# Side-chain chemistry at an antibody interface with a Pvc16 N-terminal domain

A loop rich in glycine and alanine gives an antibody little to grip, since much of its surface is backbone. The site studied here, on a Pvc16 N-terminal domain-containing protein from Alphaproteobacteria, placed such a loop beside a helix bearing charged and polar side chains. The problem was to complement both surfaces at once. All structures and binding outcomes below were predicted by computation, and none rests on a measured affinity.

Target sequence: MADSSGIGHVSQSLQDTLRAAITSAGPFAGTQVDLRSPKEIPPPGPAAMVLSLWLYRVRRFDELENAPPRVGTDGRLRRAPLPLVLHYLVTPLSSDELNRHRLLGAAMQTLHDHARIGPEFLRPALQGEEDGPVGIHLEQLSFEDTSRIWHALQSPYQLSVSYFAQYVPIEAHRSLSDGAPVLETHSHYAAIEEVS

Starting antibody Fv: VH: QVQLQESGPGLVKPSQTLSLTCTVSGGSLRNEYYSYSWIRQPPGKGLEWIGVIYHNGNIFYSPSLKSRVSISWDTSKNQFSLKLSSVTPADTAVYYCARKDVSPGGEEKAYWGQGTMVTVSS VL: QSALTQPPSVSGTPGQSVTISCAGANNDDNYIYLVSWYQQLPGTAPKLMIYKISKRPSGIPDRFSGSKSGNTASLTISGLQAEDEADYYCASENNYLQLVFGTGTKLTVL

Backbone model:
């Protein structure tokens, strides 16, 4: 269960996952993984490669909105964690067209191989979460939706793909006090359906 | 066999430029699975990373040395070089060159030169 | 330049296990993610013992093992032998793709 810093720590954990597979050695060694939008990143020089990993949308994972309150580590009842889904636009940047294609392929292979953030890449604020609750999924955006994203950036379209992290549980900060045992009414709770 | 050999002057005067060359046998500098680094170790002290050059020519430097250092290569001679300008006695160290290999399966190997002692003294 | 913090020295007797720690600073710029360990015998170049936290290059005995918990990595040497007496350095890339060595640990075999 993550505190209020959980969004940033998921982004940094994904950055580390991509760094380990792509930038530390091999054909794309020295590629930077940059959390800025593609517009904010200066065009790379002739030898440089950059992979933009831009968090562009945050939404609630609606399938868990009715989850019951939980007992926190302090013994107090709290609202269920806020279940977030994080959407990232992945954009390869290079002065060479074929390098952009190859870098994108490597990034997609990495995220396919690491469908959950591995424990070695979890930032400390994410540690103690149940193993692998955050799944990493390719999102199939229509060309129209992709074009709207690039229009919002006020940047010419560039080859990109979208992934989402499902879900990031943000812990409630405020306790509900020692009110009625909400957990005993839990049996009336609607079934939670996973969205894939 | 992979061998790396540092060469250059063993004595450099303060304010001059330290220049070292690493000659590599056993593979091309442009191999996409290799990267090449310079590391130094002052006498009786720990290892200090200086910088790395990747197969595509991308270079990264230690922030403490960045203003005085450059790394370059000559792929026709299978050599890469270090230049450190405006040296002081604090730059006295054993200088190592090294290669890191990463296989397609992610296995890593490291190869280090023997090191060369460079003394900065008037 | 920031360094990863290691104890200056550790000691052990033959046959025992020793553990050498390597800690990043308490900020994201010095976060440890994929740690390597190097052994340096007196008068020689360093030798890679562990990469990617826990993996051994070919030829490295399995009595050398690595692990990570939080922002601290550990090298454990079991079945300690006299020839293990050396300096040990951890290393990791920082957020700016710059390699950072640990401060180094002298292992003494009593």
């Amino acid at each position: 269960m993550a505190d209020s810093s959980g969004i940033g720590h998921v982004s940094q954990s994904l950055q580390d996952t991509l760094r380990a597979a792509i930038t530390s050695a091999g054909p794309f060694a020295g590629t930077q993984v940059d959390l800025r939008s593609p517009k904010e990143i200066p065009p790379p020089g002739p030898a440089a490669m950059v992979l933009s990993l831009w968090l562009y949308r945050v939404r609630r994972f609606d399938e868990l909105e009715n989850a019951p309150p939980r007992v926190g580590t302090d013994g107090r009842l709290r609202r269920a964690p806020l279940p977030l889904v994080l959407h990232y636009l992945v954009t390869p940047l290079s002065s060479d067209e074929l390098n952009r294609h190859r870098l994108l392929g490597a990034a997609m292979q990495t995220l396919h191989d690491h469908a959950r953030i591995g424990p070695e890449f979890l930032r400390p604020a994410l540690q103690g979460e149940e193993d692998g609750p955050v799944g990493i999924h390719l999102e199939q955006l229509s060309f129209e939706d992709t074009s709207r994203i690039w229009h919002a950036l006020q940047s010419p379209y560039q080859l990109s793909v979208s992934y989402f992290a499902q879900y990031v549980p943000i812990e409630a900060h405020r306790s509900l006090s020692d009110g009625a045992p909400v957990l005993e009414t839990h049996s009336h709770y609607a079934a939670i359906e996973e969205v894939s | 066999q992979v061998q790396l050999q540092e060469s250059g002057p063993g004595l450099v005067k303060p304010s001059q430029t330290l220049s070292l060359t690493c000659t590599v046998s056993g593979g091309s500098l442009r191999n996409e699975y290799y990267s090449y680094s310079w590391i130094r170790q002052p006498p009786g002290k720990g290892l200090e990373w200086i910088g790395v050059i990747y197969h595509n020519g991308n270079i990264f430097y230690s922030p403490s040395l960045k203003s005085r250092v450059s790394i370059s290569w000559d792929t026709s001679k299978n050599q890469f070089s270090l230049k450190l300008s405006s040296v002081t006695p604090a730059d006295t160290a054993v200088y190592y060159c090294a290669r890191k290999d990463v296989s397609p399966g992610g296995e890593e190997k490291a190869y280090w030169g023997q090191g060369t002692m460079v003394t900065v003294s008037s | 330049q920031s360094a990863l913090t290691q104890p200056p020295s550790v000691s052990g007797t033959p046959g025992q296990s020793v553990t050498i720690s390597c800690a990043g600073a308490n900020n994201d710029d010095n976060y440890i993610y994929l740690v390597s360990w190097y052994q340096q015998l007196p008068g020689t170049a360093p030798k890679l013992m562990i990469y990617k936290i826990s993996k051994r290059p070919s030829g490295i005995p399995d009595r050398f093992s690595g692990s990570k918990s939080g922002n601290t990595a550990s090298l454990t040497i079991s079945g300690l032998q006299a020839e293990d007496e050396a300096d040990y350095y951890c290393a990791s890339e920082n957020n700016y793709l710059q390699l950072v060595f640990g401060t180094g640990t002298k292992l003494t075999v009593l």

Numbering runs sequentially along each chain and follows no antibody convention. Antibody residues are marked heavy or light.

In the starting model, the heavy chain lay along the target loop from A25 to G30. The light chain faced target R19 and A20 on the helix and reached the target segment from E120 to P124. Each mutant was made from the current lead, initially the starting design, and compared with it.

## The light chain and the edge of the target loop

Mutant 1 changed Y to W at light position 33 and L to E at light position 34, both in CDR-L1. It underperformed badly in silico and was dropped. Light Y33 had hydrogen-bonded to target R19 and packed against target R19, A20 and F121, while light L34 had rested on target A20. No reliable pose emerged for the mutant. A bulkier ring without a hydroxyl, or a charge beside a nonpolar patch, could each have been responsible.

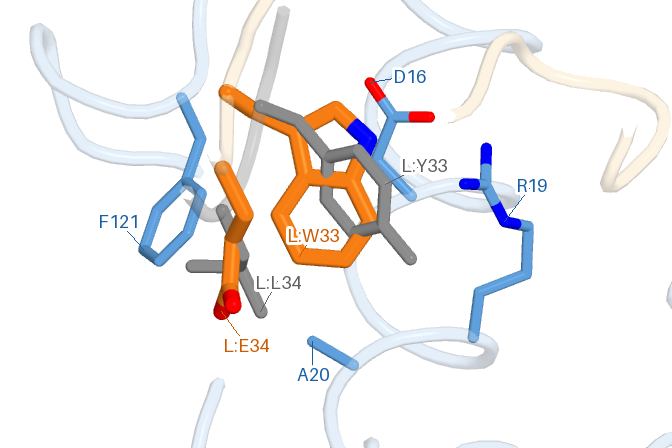
Light Y33W and L34E near target D16, R19, A20 and F121, with old side chains in gray, new ones in orange and target residues in blue. Only one of the repeated predictions is pictured each time, with dashes for its possible hydrogen bonds; only those that persist from model to model count as bonds in the text.

Mutant 2 combined F to I at heavy position 60, in CDR-H2, with L to N at light position 97, in CDR-L3. It was expected to be a stronger binder and became the current lead. Both original residues had packed against target G30 and Q32. Heavy I60 kept only the G30 contact, whereas light N97 hydrogen-bonded to target R19 and the backbone of target T31.

Nearby, light E93 gained a salt bridge to target R19, and the light Y96 backbone bonded to target Q32. Heavy Y33 and light L34 lost their packing on target G26 and A20, respectively, and light Y33 lost its bond to R19. Polar pairing may have suited this spot better than hydrophobic bulk, although this comparison did not separate the changes.

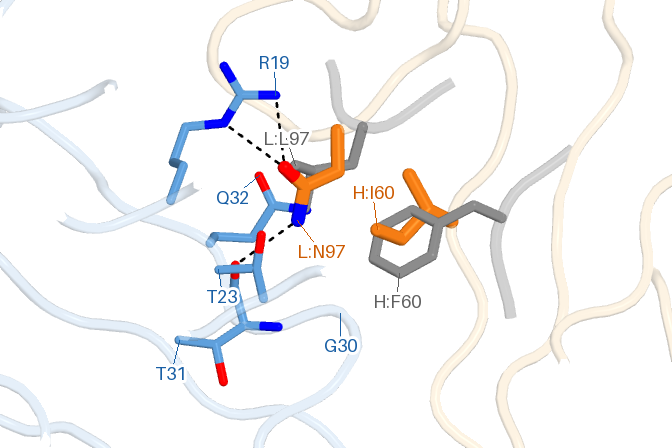
Light L97N and heavy F60I with target R19, T23, G30, T31 and Q32.

In mutant 3, a change of N to Q at light position 94, in CDR-L3, was expected to reduce affinity and was not kept. Light N94 had bonded to target R19 through its backbone, but Q94 made no consistent contact. The light E93 salt bridge also disappeared, as did light N95 packing on target Q15. New contacts, including a bond from light N95 to R19, evidently did not compensate. Because the lost bond at position 94 came from the backbone, the longer side chain probably acted through the shape of the loop.

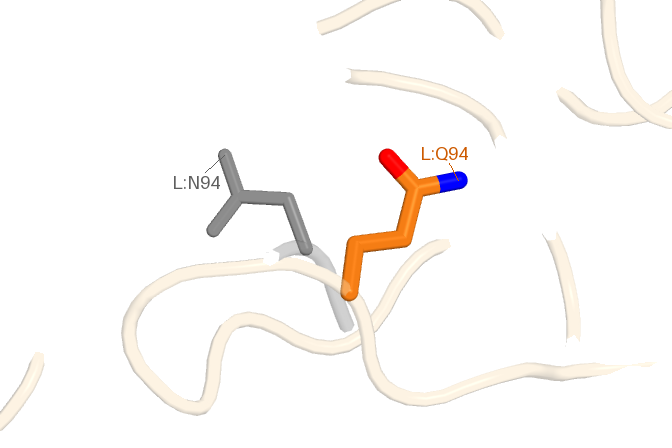
Light N94Q, with no target residue close enough to be drawn.

## CDR-H2 and the surrounding loops

Mutant 4 changed Y to R at heavy position 54. It was expected to be a much weaker binder and was discarded. The tyrosine had packed against target A29 and G30, and with arginine the complex could not be placed confidently. These small, uncharged residues plausibly suited a flat ring better than a flexible cation.

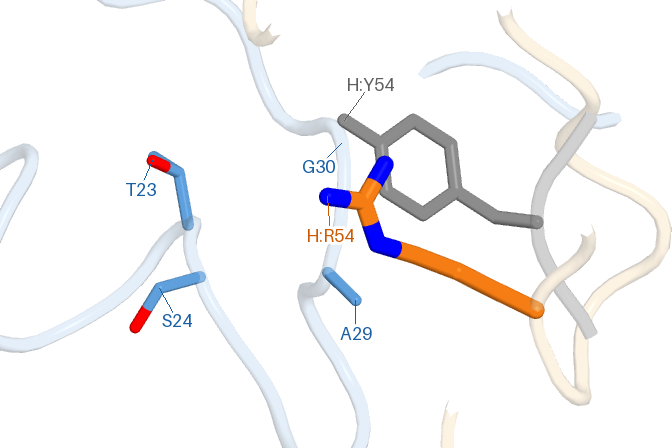
Heavy Y54R beside target T23, S24, A29 and G30.

Mutant 5 paired G to R at heavy position 57 with N to Q at light position 94. The pair underperformed in silico, leaving the current lead in place. Heavy R57, like the glycine, only grazed target A47. Light Q94 again lacked the backbone bond to target R19, and the light E93 salt bridge was again lost. Despite new light Y31 contacts with target L122, the result resembled that of Q94 alone.

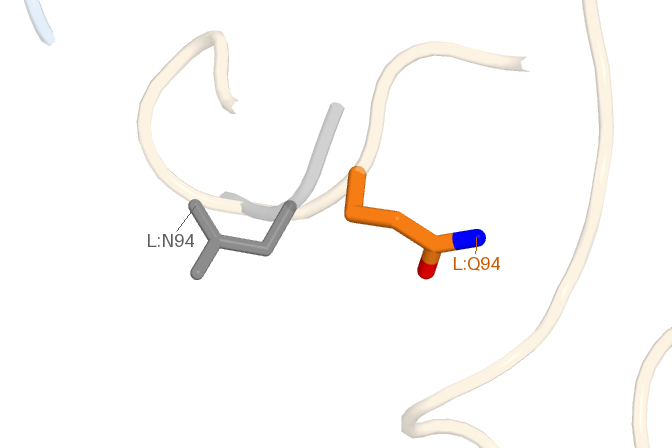
Light N94Q in mutant 5, with no target residue within drawing range.

Mutant 6 carried Y to W at heavy position 54 and Y to N at light position 31, in CDR-L1. Expected affinity was essentially unchanged, and neither change was adopted. Heavy W54 covered target A29 and G30 as tyrosine had. Light Y31 had only brushed target Q12, whereas N31 hydrogen-bonded to target R123; heavy I60 meanwhile lost its packing on G30. A larger aromatic ring thus seemed tolerable at heavy position 54, at least in this pairing.

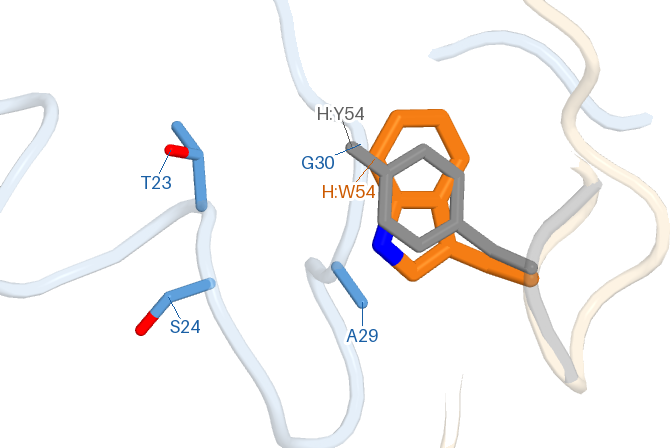
Heavy Y54W beside target T23, S24, A29 and G30.

Mutant 7 joined Y to W at heavy position 54 with V to P at heavy position 102, in CDR-H3. It was expected to reduce affinity sharply and was set aside. Heavy V102 had packed against target A25, but the mutant gave no dependable pose. Since W54 had been tolerated in mutant 6, suspicion fell on the proline, which restricts the backbone and removes its amide hydrogen. It was not tested alone.

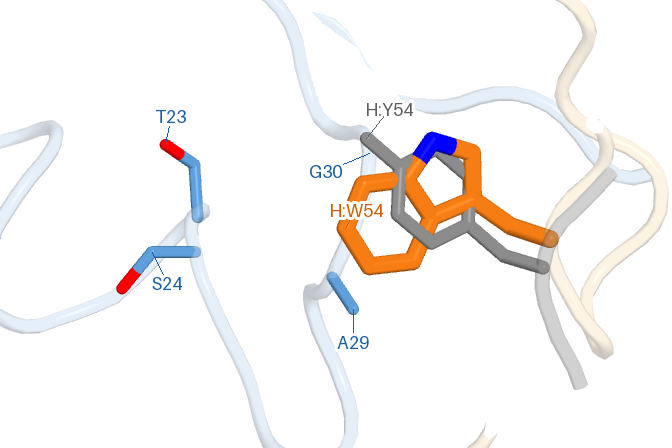
Heavy Y54W in mutant 7, near target T23, S24, A29 and G30.

## CDR-L3 and its heavy-chain neighbors

Mutant 8, with N to R at light position 95, outperformed the current lead in silico and replaced it. Both asparagine and arginine packed against target Q15, and heavy I60 eased away from target G30. Target D16 lay nearby, but no salt bridge to it appeared. The contacts did not explain the gain.

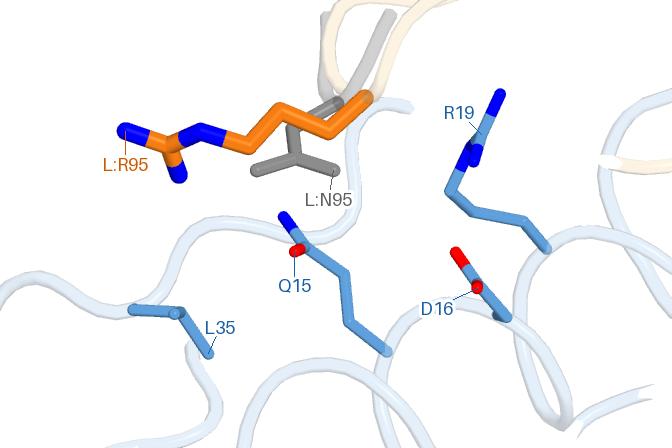
Light N95R with target Q15, D16, R19 and L35.

Mutant 9 changed I to K at heavy position 60 and returned N to L at light position 97. A far weaker binder was expected, and the changes were dropped. Where isoleucine had hardly reached the target, heavy K60 packed on target G30 and bonded to its backbone. Light L97 packed against target R19, T23 and G30, but could not make asparagine's bonds to R19 and the T31 backbone. The light Y96 bond to target Q32 and the light Y33 bond to the target A20 backbone were also lost. Added packing seemed a poor substitute for this polar network.

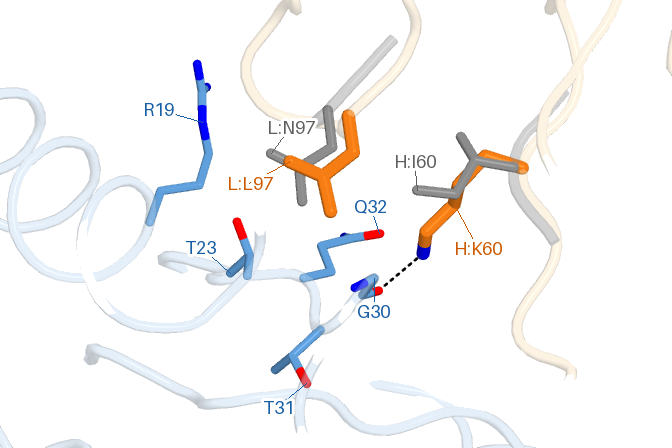
Light N97L and heavy I60K with target R19, T23, G30, T31 and Q32.

Mutant 10 combined Y to L at heavy position 54 with N to Y at light position 97. It underperformed by a wide margin in silico and was not retained. Heavy L54 touched target A29 but no longer G30. Light Y97 packed along target G30 to Q32 and kept a bond to the T31 backbone, but lost the bond to R19. The pose shifted, creating a salt bridge from light D28 to target R123 while breaking the bonds from heavy N56 and N58 to the target A29 and G30 backbone. Either change could have displaced the antibody.

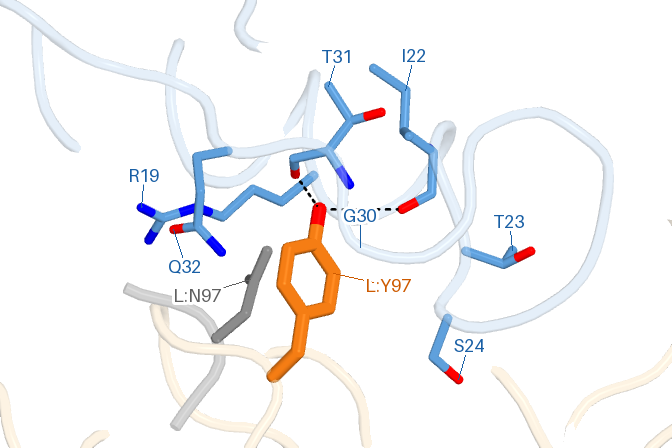
Light N97Y with target R19, T23, G30, T31 and Q32 among its neighbors.

In mutant 11, Y to T at heavy position 54 accompanied R to K at light position 95. These changes were expected to reduce affinity greatly and were abandoned. The original residues had packed against target A29 and G30 and against target Q15, respectively, but the mutant had no credible pose. Lysine preserved the charge, so loss of the ring was the likelier cause, consistent with mutants 4 and 10.

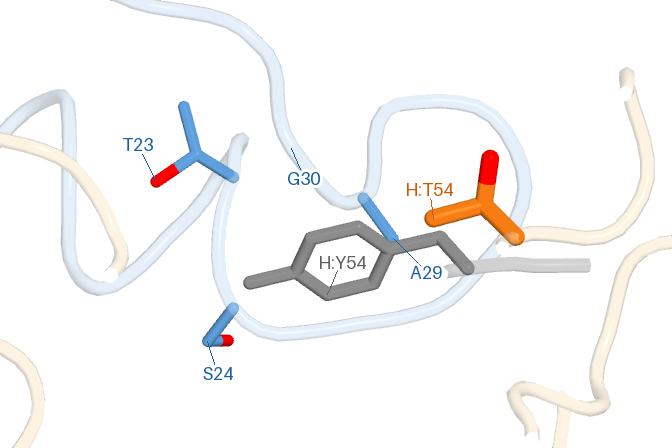
Heavy Y54T beside target T23, S24, A29 and G30.

## Contacts with the target backbone

Mutant 12 changed Y to W at heavy position 54 and Y to F at light position 33. It was expected to be a weaker binder, so the current lead stood. Heavy W54 preserved the packing on target A29 and G30. Light F33 still packed against target D16, R19, A20 and F121, but lacked tyrosine's bond to the A20 backbone. Light R95 left target Q15, while light K68 gained a bond to the target E120 backbone. The missing hydroxyl was a plausible cause, though not an isolated one.

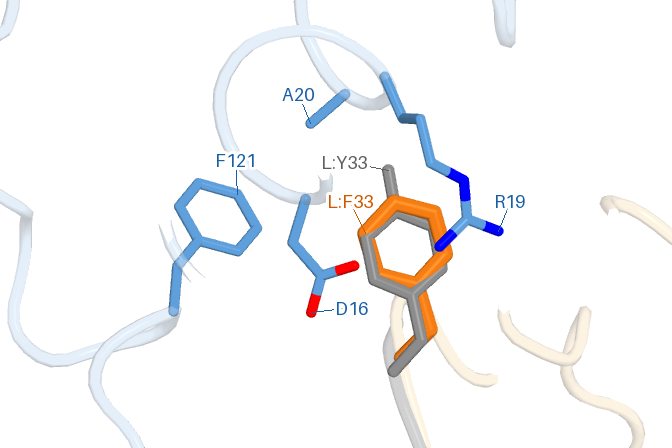
Light Y33F against target D16, R19, A20 and F121.

Mutant 13 reverted I to F at heavy position 60. This single change underperformed severely in silico and was rejected. Isoleucine had only skimmed target G30 and Q32, and phenylalanine packed on G30. However, heavy N58 lost its bond to the G30 backbone, with light N97 bonding there instead. Light Y33 lost its bond to target A20, and light R95 lost contact with target Q15. In this background, the ring apparently disturbed its neighbors' contacts.

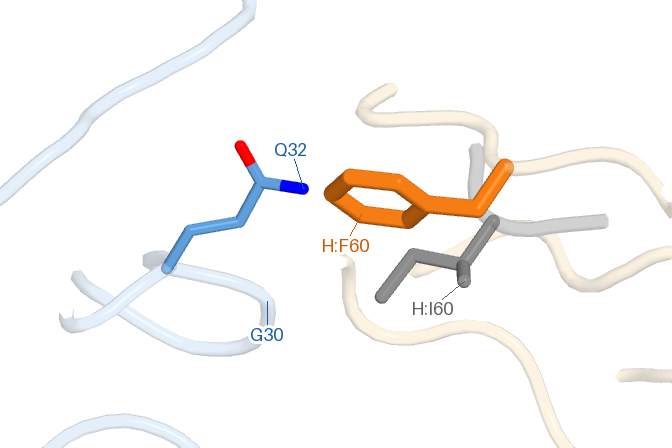
Heavy I60F beside target G30 and Q32.

Mutant 14 brought together I to K at heavy position 60 and N to S at light position 94. Affinity was expected to fall, and neither change was kept. Heavy K60 packed on target G30 and bonded to its backbone and to target Q32. Light S94 preserved the backbone bond to target R19. As in mutant 9, the light Y96 bond to Q32 vanished, suggesting that lysine made its contacts at a neighbor's expense.

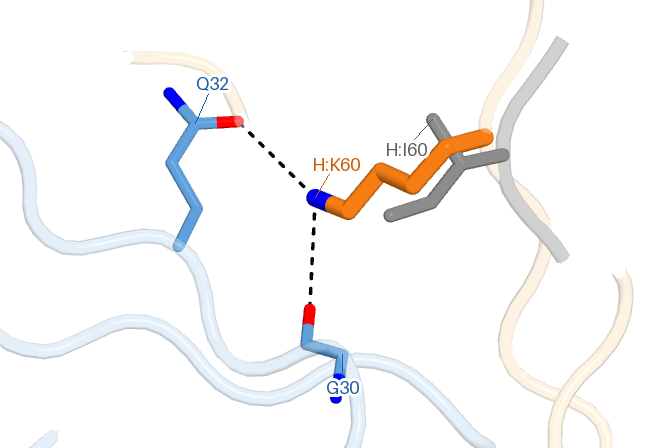
Heavy I60K beside target G30 and Q32.

Mutant 15 changed E to T at heavy position 32, in CDR-H1, and N to S at heavy position 58. It underperformed the current lead in silico and was not adopted. Heavy T32 kept the backbone-to-backbone bond with target G26 but lost glutamate's packing there. Heavy S58 lost the bond to the target G30 backbone and merely grazed target A29, A47 and A48. The bonds from heavy N56 to target A29 and from light Y33 to target A20 also went. The shorter side chains probably lacked the necessary reach.

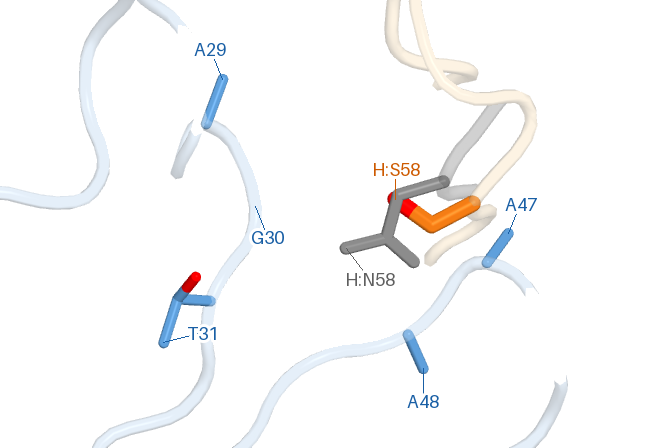
Heavy N58S with target A29, G30, T31, A47 and A48.

## The interface as a whole

The best design was mutant 8, which carried heavy I60, light R95 and light N97. It was expected to be a far stronger binder than the starting design, although its modelled interface was only moderately confident.

Final antibody Fv: VH: QVQLQESGPGLVKPSQTLSLTCTVSGGSLRNEYYSYSWIRQPPGKGLEWIGVIYHNGNIIYSPSLKSRVSISWDTSKNQFSLKLSSVTPADTAVYYCARKDVSPGGEEKAYWGQGTMVTVSS VL: QSALTQPPSVSGTPGQSVTISCAGANNDDNYIYLVSWYQQLPGTAPKLMIYKISKRPSGIPDRFSGSKSGNTASLTISGLQAEDEADYYCASENRYNQLVFGTGTKLTVL

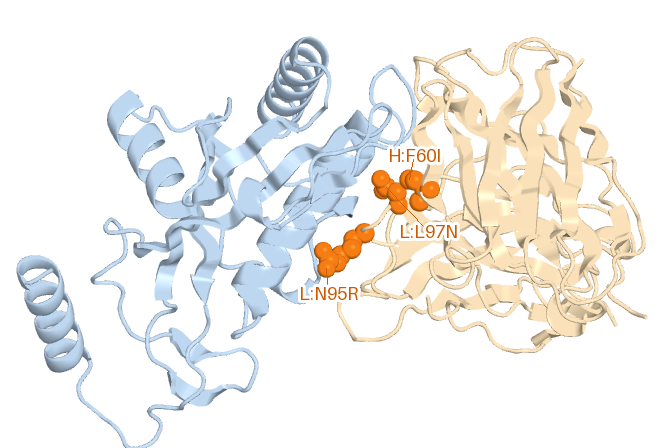
The final complex, with the target in pale blue, the antibody in pale orange and side chains differing from the start as orange spheres.

Along the target loop, the predictions favored an aromatic ring at heavy position 54 over A29 and G30, with asparagines at heavy positions 56 and 58 bonding to the exposed backbone. Heavy E32 and V102 covered target G26 and A25. Heavy position 60 fared best with isoleucine, which made little contact and seemed to leave room for its neighbors.

Around target R19, the predictions favored a polar CDR-L3: an acid at light position 93, asparagine at 94, and an asparagine at 97 bridging R19 and the target T31 backbone. Arginine was preferred to asparagine at light position 95, for unclear reasons. Light position 33 appeared to need tyrosine, with its ring against the target helix and F121 and its hydroxyl toward the A20 backbone.

The clearest changes to avoid were arginine at heavy position 54, phenylalanine at heavy position 60 in the improved background, and glutamine at light position 94. Paired changes also cautioned against other nonaromatic residues at heavy 54, lysine at heavy 60, proline at heavy 102, and leucine or tyrosine at light 97. Overall, the predictions favored preserving the hydrogen bonds to target R19 and the target backbone over adding contacts that displaced them.